The target was tRNA nucleotidyltransferase from Gammaproteobacteria.

Target sequence: MKDYLLSLLLDLDGIEQDPYYHPEGDALFHSLQVFQHAHQQSDQPLLWAAALFHDVGKACGSKEHDKVGADMLRGVLNERIVWLVEHHLDLLIAPSQTKRKLRKHSLQLKQLQQLRHWDLSGREFNAEVISPQQAITLLDPYFTQIVA

Starting minibinder sequence: SPARRRRRNARRRQRRPRSILFKIEFAAEVRRKIDELQRQLAAGEGDAAEVAAEIRRSERQYRQLLIAIGKGVIRLARMIRENAEEDARDDNQ

Backbone model:
């Protein structure tokens, strides 16, 4: 399954994003920045994995890449990670509705807010990033927690 | 640097076929899972509603994998064609 997961990240290499909203450009470069923020600012491997894989659906096109990415990860990654990826755009698209729906699910809401924050932070043009292979290696000690 | 970019592009081209093969392998696993779930549903094994829902989720997953594979193949073919065109221009000098 690590080879499949790596293949999803490598497919993001060279996927251009709207330069107005994504001055960093490349979707793989963006995903690695978001991972590094999550890894530096959290001790939760589930959040590190959600950050790393949140945009893998962009390899199939931009439309509903959150839902597409979740489908590509279902049965491979832990259901909490898949849920975070599936819903990672909810606070952008419908913030009030999302907060209402998750009013009694404060952990889920906090995790979406954290992921949204890192997603926005991972847009530096000149950031230094680790390789996708190195990012997966950082997940290795926690593999039993992050797989389905 | 231009040299670093060229090495990165060459590695990416070599890795595209391997990346596609891993997705093909996983798509085959998902296909086998769907076939087994369909057998279970026909045999009345397990909760029919839960089995049917898992079939629907797995079929959606399978379709997304096929789309990713297809787009990967198209990107690879484009890169091969562009490399051949560059080689032809260089040879004409």
């Amino acid at each position: 399954m690590k080879d499949y997961l790596l293949s999803l990240l490598l497919d993001l290499d060279g996927i251009e994003q709207d330069p107005y909203y994504h001055p960093e450009g490349d979707a793989l470069f963006h995903s690695l920045q978001v991972f590094q923020h999550a890894h530096q600012q959290s001790d939760q491997p589930l959040l590190w994995a959600a950050a790393l894989f949140h945009d893998v659906g962009k390899a199939c096109g931009s439309k509903e890449h959150d839902k597409v990415g979740a489908d590509m990860l279902r049965g491979v990654l832990n259901e909490r990670i898949v849920w975070l990826v599936e819903h990672h755009l909810d606070l952008l698209i419908a913030p009030s509705q999302t907060k209402r729906k998750l009013r009694k699910h404060s952990l889920q809401l906090k995790q979406l807010q954290q992921l949204r924050h890192w997603d926005l932070s991972g847009r530096e043009f000149n950031a230094e990033v680790i390789s996708p292979q190195q990012a997966i290696t950082l997940l290795d000690p926690y593999f039993t927690q992050i797989v389905a | 640097s231009p040299a670093r970019r060229r090495r990165r592009n060459a590695r990416r081209r070599q890795r595209r076929p391997r990346s596609i093969l891993f997705k093909i392998e996983f798509a085959a696993e998902v296909r086998r899972k769907i076939d087994e779930l369909q057998r279970q549903l026909a045999a009345g094994e397990g909760d029919a509603a839960e089995v049917a829902a898992e079939i629907r989720r797995s079929e959606r997953q399978y379709r997304q994998l096929l789309i990713a594979i297809g787009k990967g193949v198209i990107r690879l073919a484009r890169m091969i064609r562009e490399n051949a065109e560059e080689d032809a221009r260089d040879d004409n000098q």

All structures and binding changes described here were predicted by computation, and none was confirmed by measurement.

The first step made the mutations Arg16Lys and Phe22Ile in the binder's first helix, where Arg16 had formed a salt bridge with target Asp11 and Phe22 had rested on target Asp3. The pair was expected to raise affinity greatly, and the variant became the running best. Lys16 only grazed target Leu10 and Asp11, but Ile22 reached target Tyr4 as well as Asp3, and binder Arg15 gained a salt bridge with target Asp13. The compact isoleucine may have fitted better, though neither mutation was tested alone.

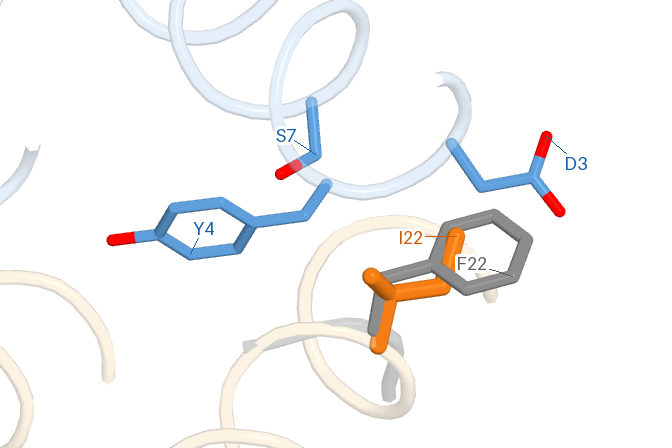
Phe22Ile near target Asp3, Tyr4 and Ser7, with the old side chain gray, the new one orange and target residues blue. Each close-up shows one of several predicted models, with close polar atoms joined by dashes; the text counts only contacts that most of the models share.

Step two combined Arg12Lys, Lys23Leu and, in the second helix, Arg60Asn. The old residues had formed salt bridges with target Asp13, Asp11 and Asp71, respectively, and Lys23 had also touched target Tyr4 and hydrogen-bonded to Ser7. Predicted affinity decreased sharply against the running best, which stayed unchanged. The binder adopted a different pose, with Leu23 touching only Tyr4 and the other new residues making no lasting contact. Losing charge pairs along this acidic surface was the likely cause.

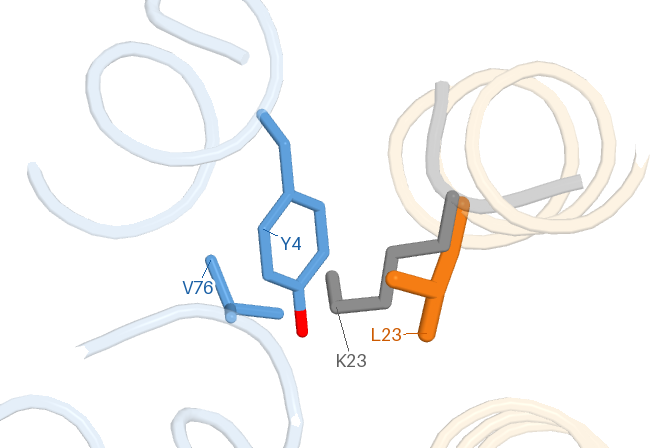
Lys23Leu near target Tyr4 and Val76, with the old binder laid onto the new pose.

Step three introduced Arg15Asp, Ser19Ala and Gln64Tyr. Arg15 had contacted target Leu10 and Asp13, Ser19 had touched target Ser7 and hydrogen-bonded to Asp11, and Gln64, in the second helix, had leaned on target Val68. With the binder carrying all three, affinity was predicted to rise, and they were kept. Tyr64 spread across target Cys60, Val68, Asp71 and Met72, Ala19 sat against target Ser7 and Leu10, and Asp15 retained Leu10. Binder Lys16 gained a hydrogen bond to the backbone of target Asp13. An aromatic ring covering a largely nonpolar patch was a plausible contributor.

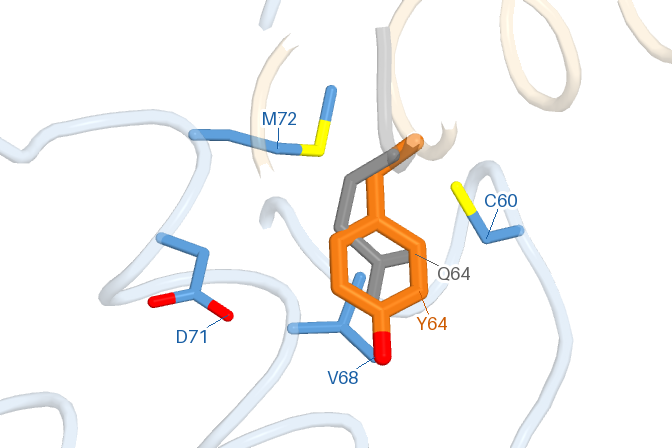
Gln64Tyr with target Cys60, Val68, Asp71 and Met72.

Step four tried Ala19Asn, Gln61Lys and Lys71Val. Ala19 had touched target Ser7 and Leu10, while the other two had hydrogen-bonded from the second helix to the target backbone, Gln61 at Asp71 and Arg74, Lys71 at Cys60. In this variant the modelled interaction was greatly weakened, and it was dropped. Asn19 kept the same neighbours, Lys61 touched target Met72 and held the Arg74 bond, and Val71 merely brushed target Ala59. Binder Lys16, Ile22 and Lys23 also lost contacts, perhaps because the larger Asn19 disturbed the seating of the first helix.

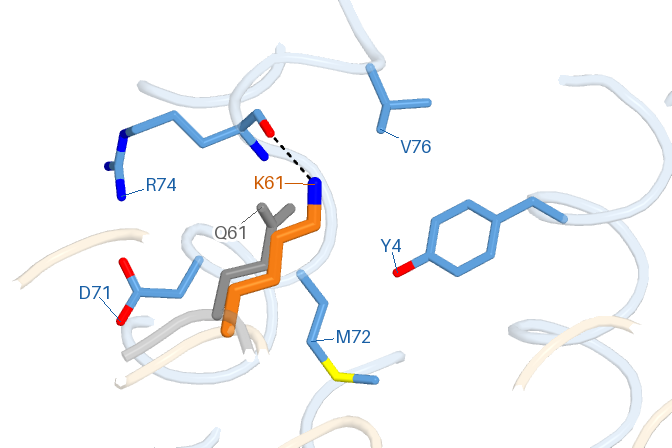
Gln61Lys with target Tyr4, Asp71, Met72, Arg74 and Val76.

Step five made Arg12Gln and Phe26Tyr in the first helix. Arg12 had paired with target Asp13, and Phe26 had lain against target Tyr4 and Val76. With these modifications predicted affinity fell, and neither was retained. Gln12 scarcely reached Asp13, and Tyr26 kept only Tyr4. Either the missing charge or a hydroxyl in nonpolar surroundings could have been responsible.

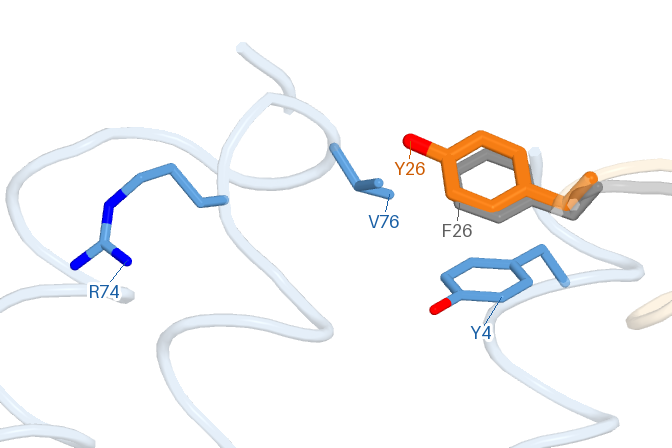
Phe26Tyr with target Tyr4, Arg74 and Val76.

Step six brought Arg18Met, Ala19Val and Tyr64Phe. Arg18, in the first helix, had formed a salt bridge with target Asp3, Ala19 had met target Ser7 and Leu10, and Tyr64 had covered the patch around target Val68. The computed verdict was diminished affinity, so the running best stood. Met18 made no stable contact, Val19 kept its neighbours, and Phe64 lost target Met72. Binder Lys16 lost its backbone bond, although binder Arg75 gained a salt bridge with target Asp11. Extra bulk at 19 or removal of the tyrosine hydroxyl may have mattered.

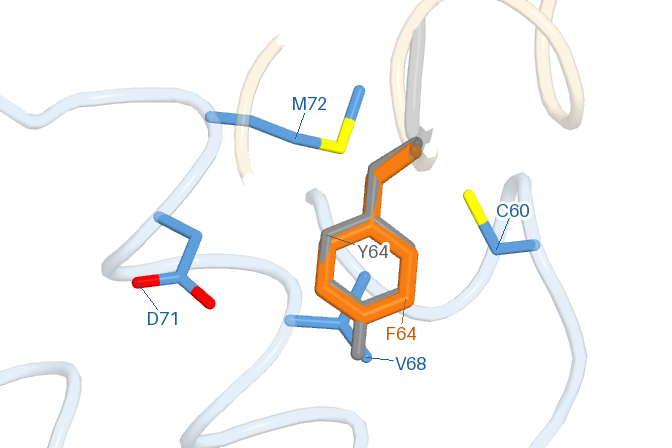
Tyr64Phe with target Cys60, Val68, Asp71 and Met72.

Step seven joined Asp15Met, Arg18Glu and Tyr64Gly, replacing residues that had contacted target Leu10, Asp3 and the Val68 patch, respectively. These mutations were expected to lower affinity severely and were discarded. No reliable pose emerged, so new contacts could not be read. On chemical grounds, glycine removed the ring and could have loosened the helix, while glutamate may have repelled Asp3.

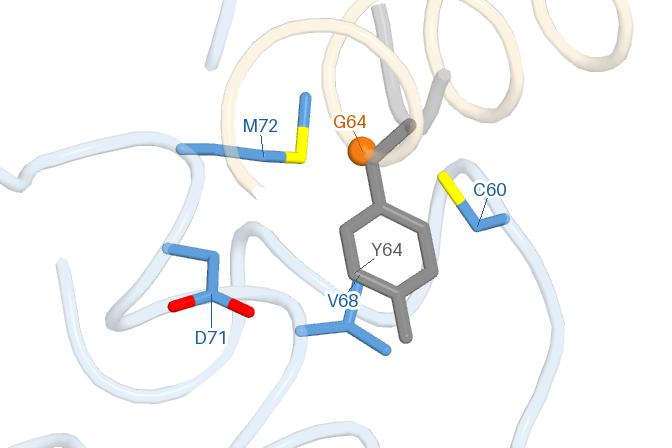
Tyr64Gly laid onto the earlier design's pose, with target Cys60, Val68, Asp71 and Met72.

Step eight made Gln61Leu and Lys71Leu. Gln61 had hydrogen-bonded to the backbone of target Asp71 and Arg74, and Lys71 to that of target Cys60. Predicted affinity increased, and this variant became the running best. Leu61 lay against target Met72 and Leu71 against Cys60. Binder Arg12 added a salt bridge with target Asp26 and binder Lys16 a bond to the backbone of target Leu10, while binder Phe26 lost target Val76. Leucine apparently suited these sulfur-containing neighbours well enough to offset the lost hydrogen bonds, so losing such bonds was probably not the whole explanation in step four.

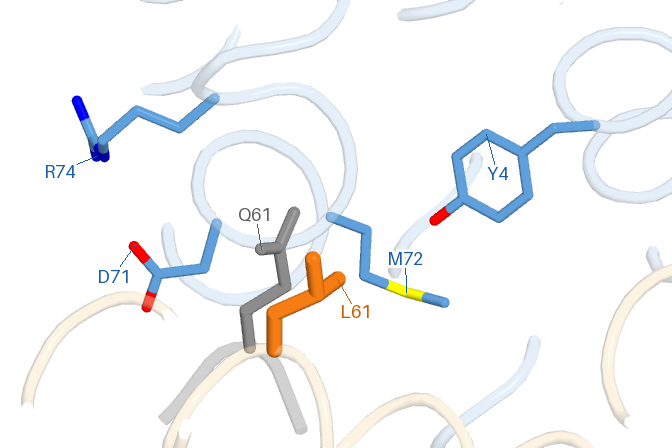
Gln61Leu with target Tyr4, Asp71, Met72 and Arg74.

Step nine tested Arg18Leu and Arg57Asp. Arg18 had paired with target Asp3, and Arg57, in the second helix, had skimmed target Arg74. With both in the binder, affinity was predicted to hold about steady, and the running best was not replaced. Leu18 had no regular partner, Asp57 settled against Arg74, and a few contacts shifted elsewhere. The Asp3 salt bridge thus seemed dispensable, unless Asp57 compensated for it.

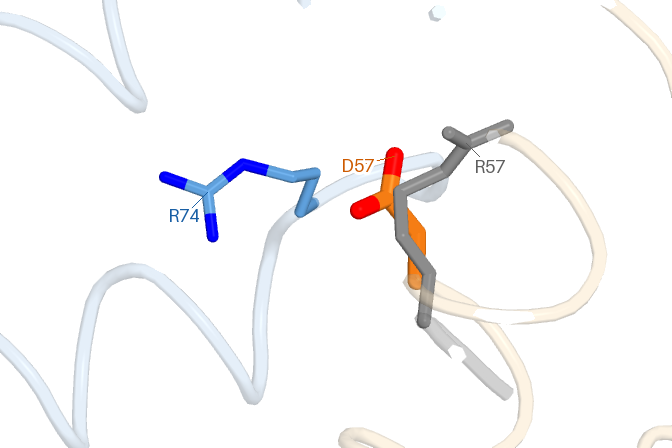
Arg57Asp with target Arg74.

Step ten placed Ala53Arg and Tyr62His in the second helix, where neither old residue had consistently touched the target. The modelled interaction was essentially preserved, and the mutations were not carried forward. The new residues also stayed clear of the target, which probably explained the tolerance.

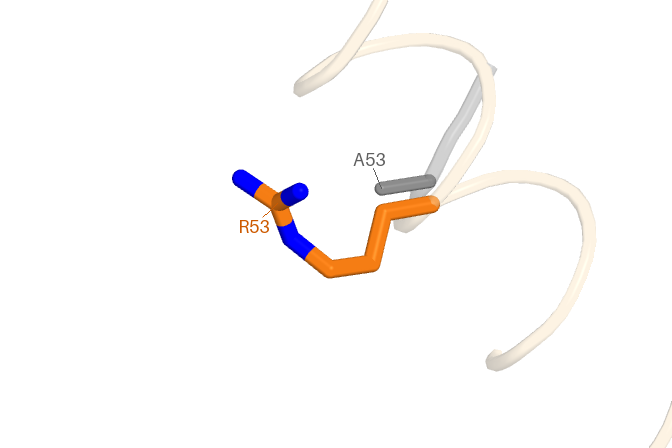
Ala53Arg, with no target residue close enough to be drawn.

Step eleven combined Asp15Val, Lys16Asn and Ala68Ile. Asp15 had touched target Leu10, Lys16 had bonded to the backbone of target Leu10 and Asp13, and Ala68, in the second helix, had lightly met target Asp11, Ala59, Cys60 and Met72. Once the binder was so modified, its predicted affinity fell steeply, and the set was rejected. The pose shifted: Ile68 pressed on Met72, Val15 lost contact, Asn16 hardly reached Leu10, and binder Arg12 lost its salt bridges. Isoleucine may have wedged the surfaces apart, and asparagine lacked lysine's reach and charge.

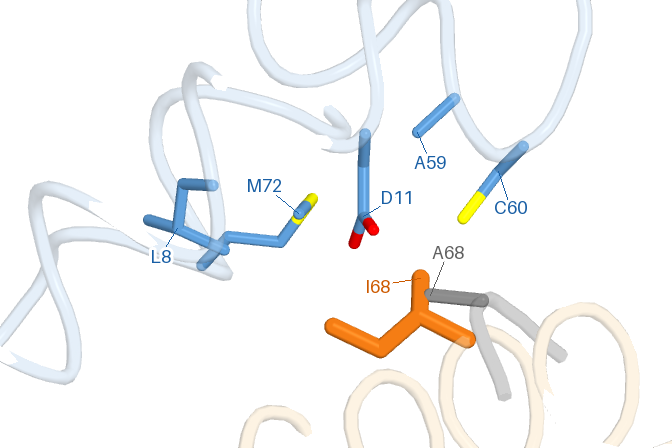
Ala68Ile with target Leu8, Asp11, Ala59, Cys60 and Met72.

Step twelve made Leu65Val and Ile67Met, at second-helix positions that had rested on target Tyr4 and Cys60, respectively. The prediction was roughly retained affinity, leaving the running best in place. Each new residue kept the same partner, although binder Lys16 and Tyr64 shed some contacts. These sites seemed to accept nonpolar side chains of differing shape.

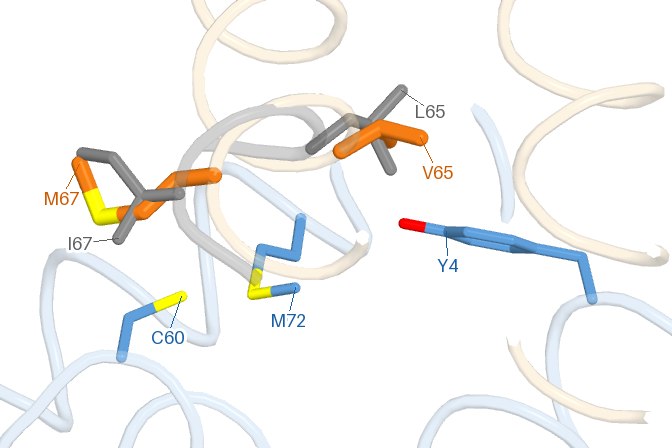
Leu65Val and Ile67Met with target Tyr4, Cys60 and Met72.

Step thirteen introduced Ala49Asp, Arg57Asp and Glu86Gln along the second helix. Of the old residues, only Arg57 had even grazed the target, at Arg74. The mutations were expected to leave affinity about intact and were not adopted. Asp57 again lay against Arg74, the other two remained out of contact, and binder Phe26 regained target Val76. Together with step nine, this suggested that an acid at 57 offered little.

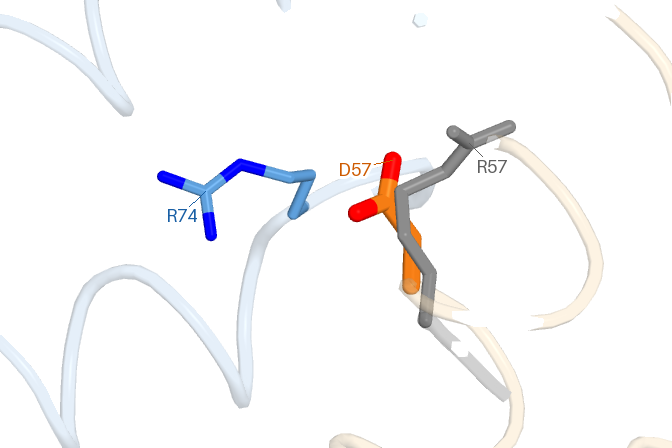
Arg57Asp beside target Arg74.

Step fourteen paired Asp15Glu with Lys23Phe. Asp15 had touched target Leu10, while Lys23 had lain along target Tyr4, hydrogen-bonded to Ser7 and formed a salt bridge with Asp11. Computed affinity decreased greatly relative to the running best, which was kept. The binder could not be placed with confidence. Phenylalanine could supply none of lysine's polar bonds, making it a likelier cause than the conservative change at 15.

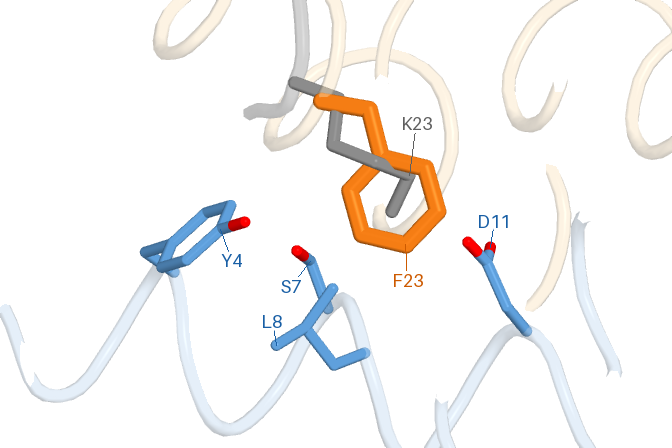
Lys23Phe laid onto the earlier design's pose, with target Tyr4, Ser7, Leu8 and Asp11.

Step fifteen tried Ala19Leu and Tyr64Arg. Ala19 had faced target Ser7 and Leu10, and Tyr64 had spanned target Cys60, Val68, Asp71 and Met72. In a binder carrying both, affinity was predicted to fall sharply, so they were set aside. Arg64 formed a salt bridge with Asp71 and kept Val68 and Met72, but lost Cys60. Leu19 retained its neighbours, while binder Arg12, Asp15 and Lys16 lost contacts. The new charge pair apparently could not make up for crowding at 19, loss of the ring, or both.

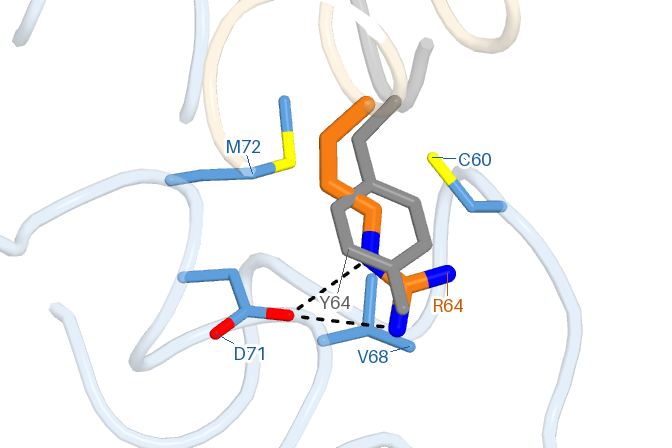
Tyr64Arg with target Cys60, Val68, Asp71 and Met72.

Step sixteen made Arg18Glu, Leu61Met and Arg75Met. Arg18 had paired with target Asp3, Leu61 had touched target Met72, and Arg75, in the second helix, had contacted target Ile15 and Ala59, bonding to the latter's backbone. The modelled interaction was weakened, and the variant was dropped. Glu18 had no stable partner, Met61 kept Met72, and Met75 lay on target Gly14 and Ile15 without the hydrogen bond. That loss, or reduced positive charge facing an acidic surface, may have accounted for the decline.

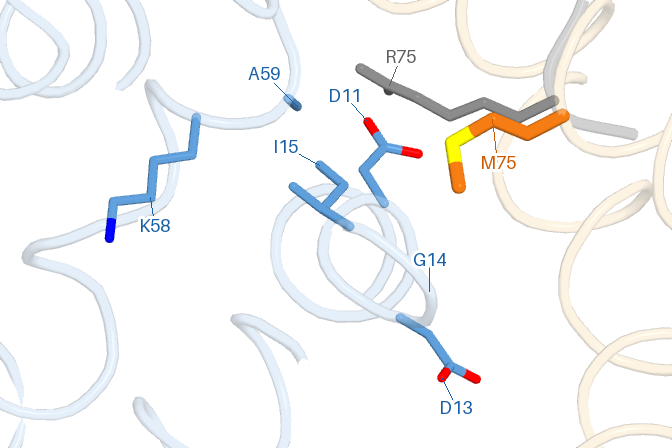
Arg75Met with target Asp11, Asp13, Gly14, Ile15, Lys58 and Ala59.

Step seventeen combined Ile22Phe and Lys23Ala. Ile22 had rested on target Asp3 and Ser7, and Lys23 had engaged target Tyr4, Ser7 and Asp11. With this modification predicted affinity fell greatly, and the running best stood. There was no dependable pose to inspect. Since the starting design had docked with Phe22, removal of the lysine was the stronger suspect.

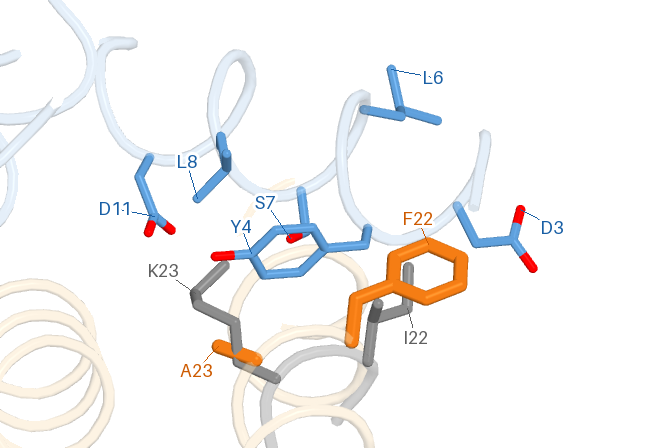
Lys23Ala and Ile22Phe laid onto the earlier design's pose, with target Asp3, Tyr4, Ser7 and Asp11 among the residues drawn.

Step eighteen made Ala68Arg and Arg75Ser. Ala68 had made only glancing contact with target Asp11, Ala59, Cys60 and Met72, and Arg75 had held target Ile15 and Ala59. The computed verdict was much diminished affinity, and neither mutation was kept. In a different pose, Arg68 formed a salt bridge with Asp11 and Ser75 made no lasting contact. As with isoleucine, a large residue at 68 may not have fitted the earlier pose, though losing Arg75 could also have contributed.

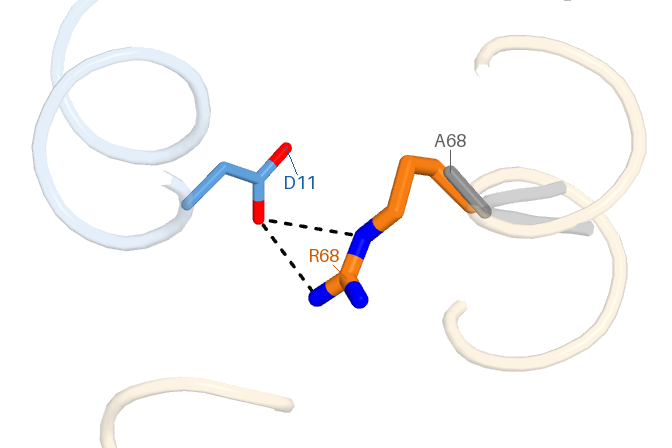
Ala68Arg near target Asp11, with the old binder laid onto the new pose.

The overall best was the design from step eight, carrying Arg15Asp, Arg16Lys, Ser19Ala, Phe22Ile, Gln61Leu, Gln64Tyr and Lys71Leu. Its interface was modelled with confidence, and it was predicted to bind far better than the start.

Final sequence: SPARRRRRNARRRQDKPRAILIKIEFAAEVRRKIDELQRQLAAGEGDAAEVAAEIRRSERLYRYLLIAIGLGVIRLARMIRENAEEDARDDNQ

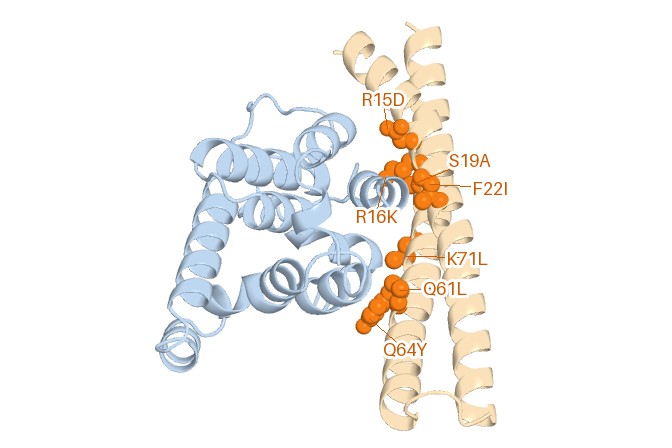
The whole final complex, with the target pale blue, the binder pale orange and side chains that differ from the start as orange spheres.

Because mutations always came in groups, the preferences of single positions remained inferences. On the binder's first helix, the predictions favored long, positive side chains facing the target's acids: Lys23 at target Ser7 and Asp11, Arg12 at target Asp13 and Asp26, and Lys16 along the nearby target backbone. Beside these they favored a small Ala19 against target Ser7 and Leu10, a compact Ile22 against target Asp3 and Ser7, and Phe26 on target Tyr4. On the second helix they favored nonpolar cover for target Cys60, Val68 and Met72, supplied by Tyr64, Leu61 and Leu71, with Arg75 reaching the backbone of target Ala59.

Binder positions 65 and 67 tolerated other nonpolar residues, and the changes tried at 49, 53, 57, 62 and 86 made little predicted difference. The predictions argued against replacing binder Lys23, Arg12, Tyr64 or Arg75, enlarging Ala19 or Ala68, and putting glutamate at 18 near target Asp3. They favored a close fit at these sites even over variants that gained a new salt bridge.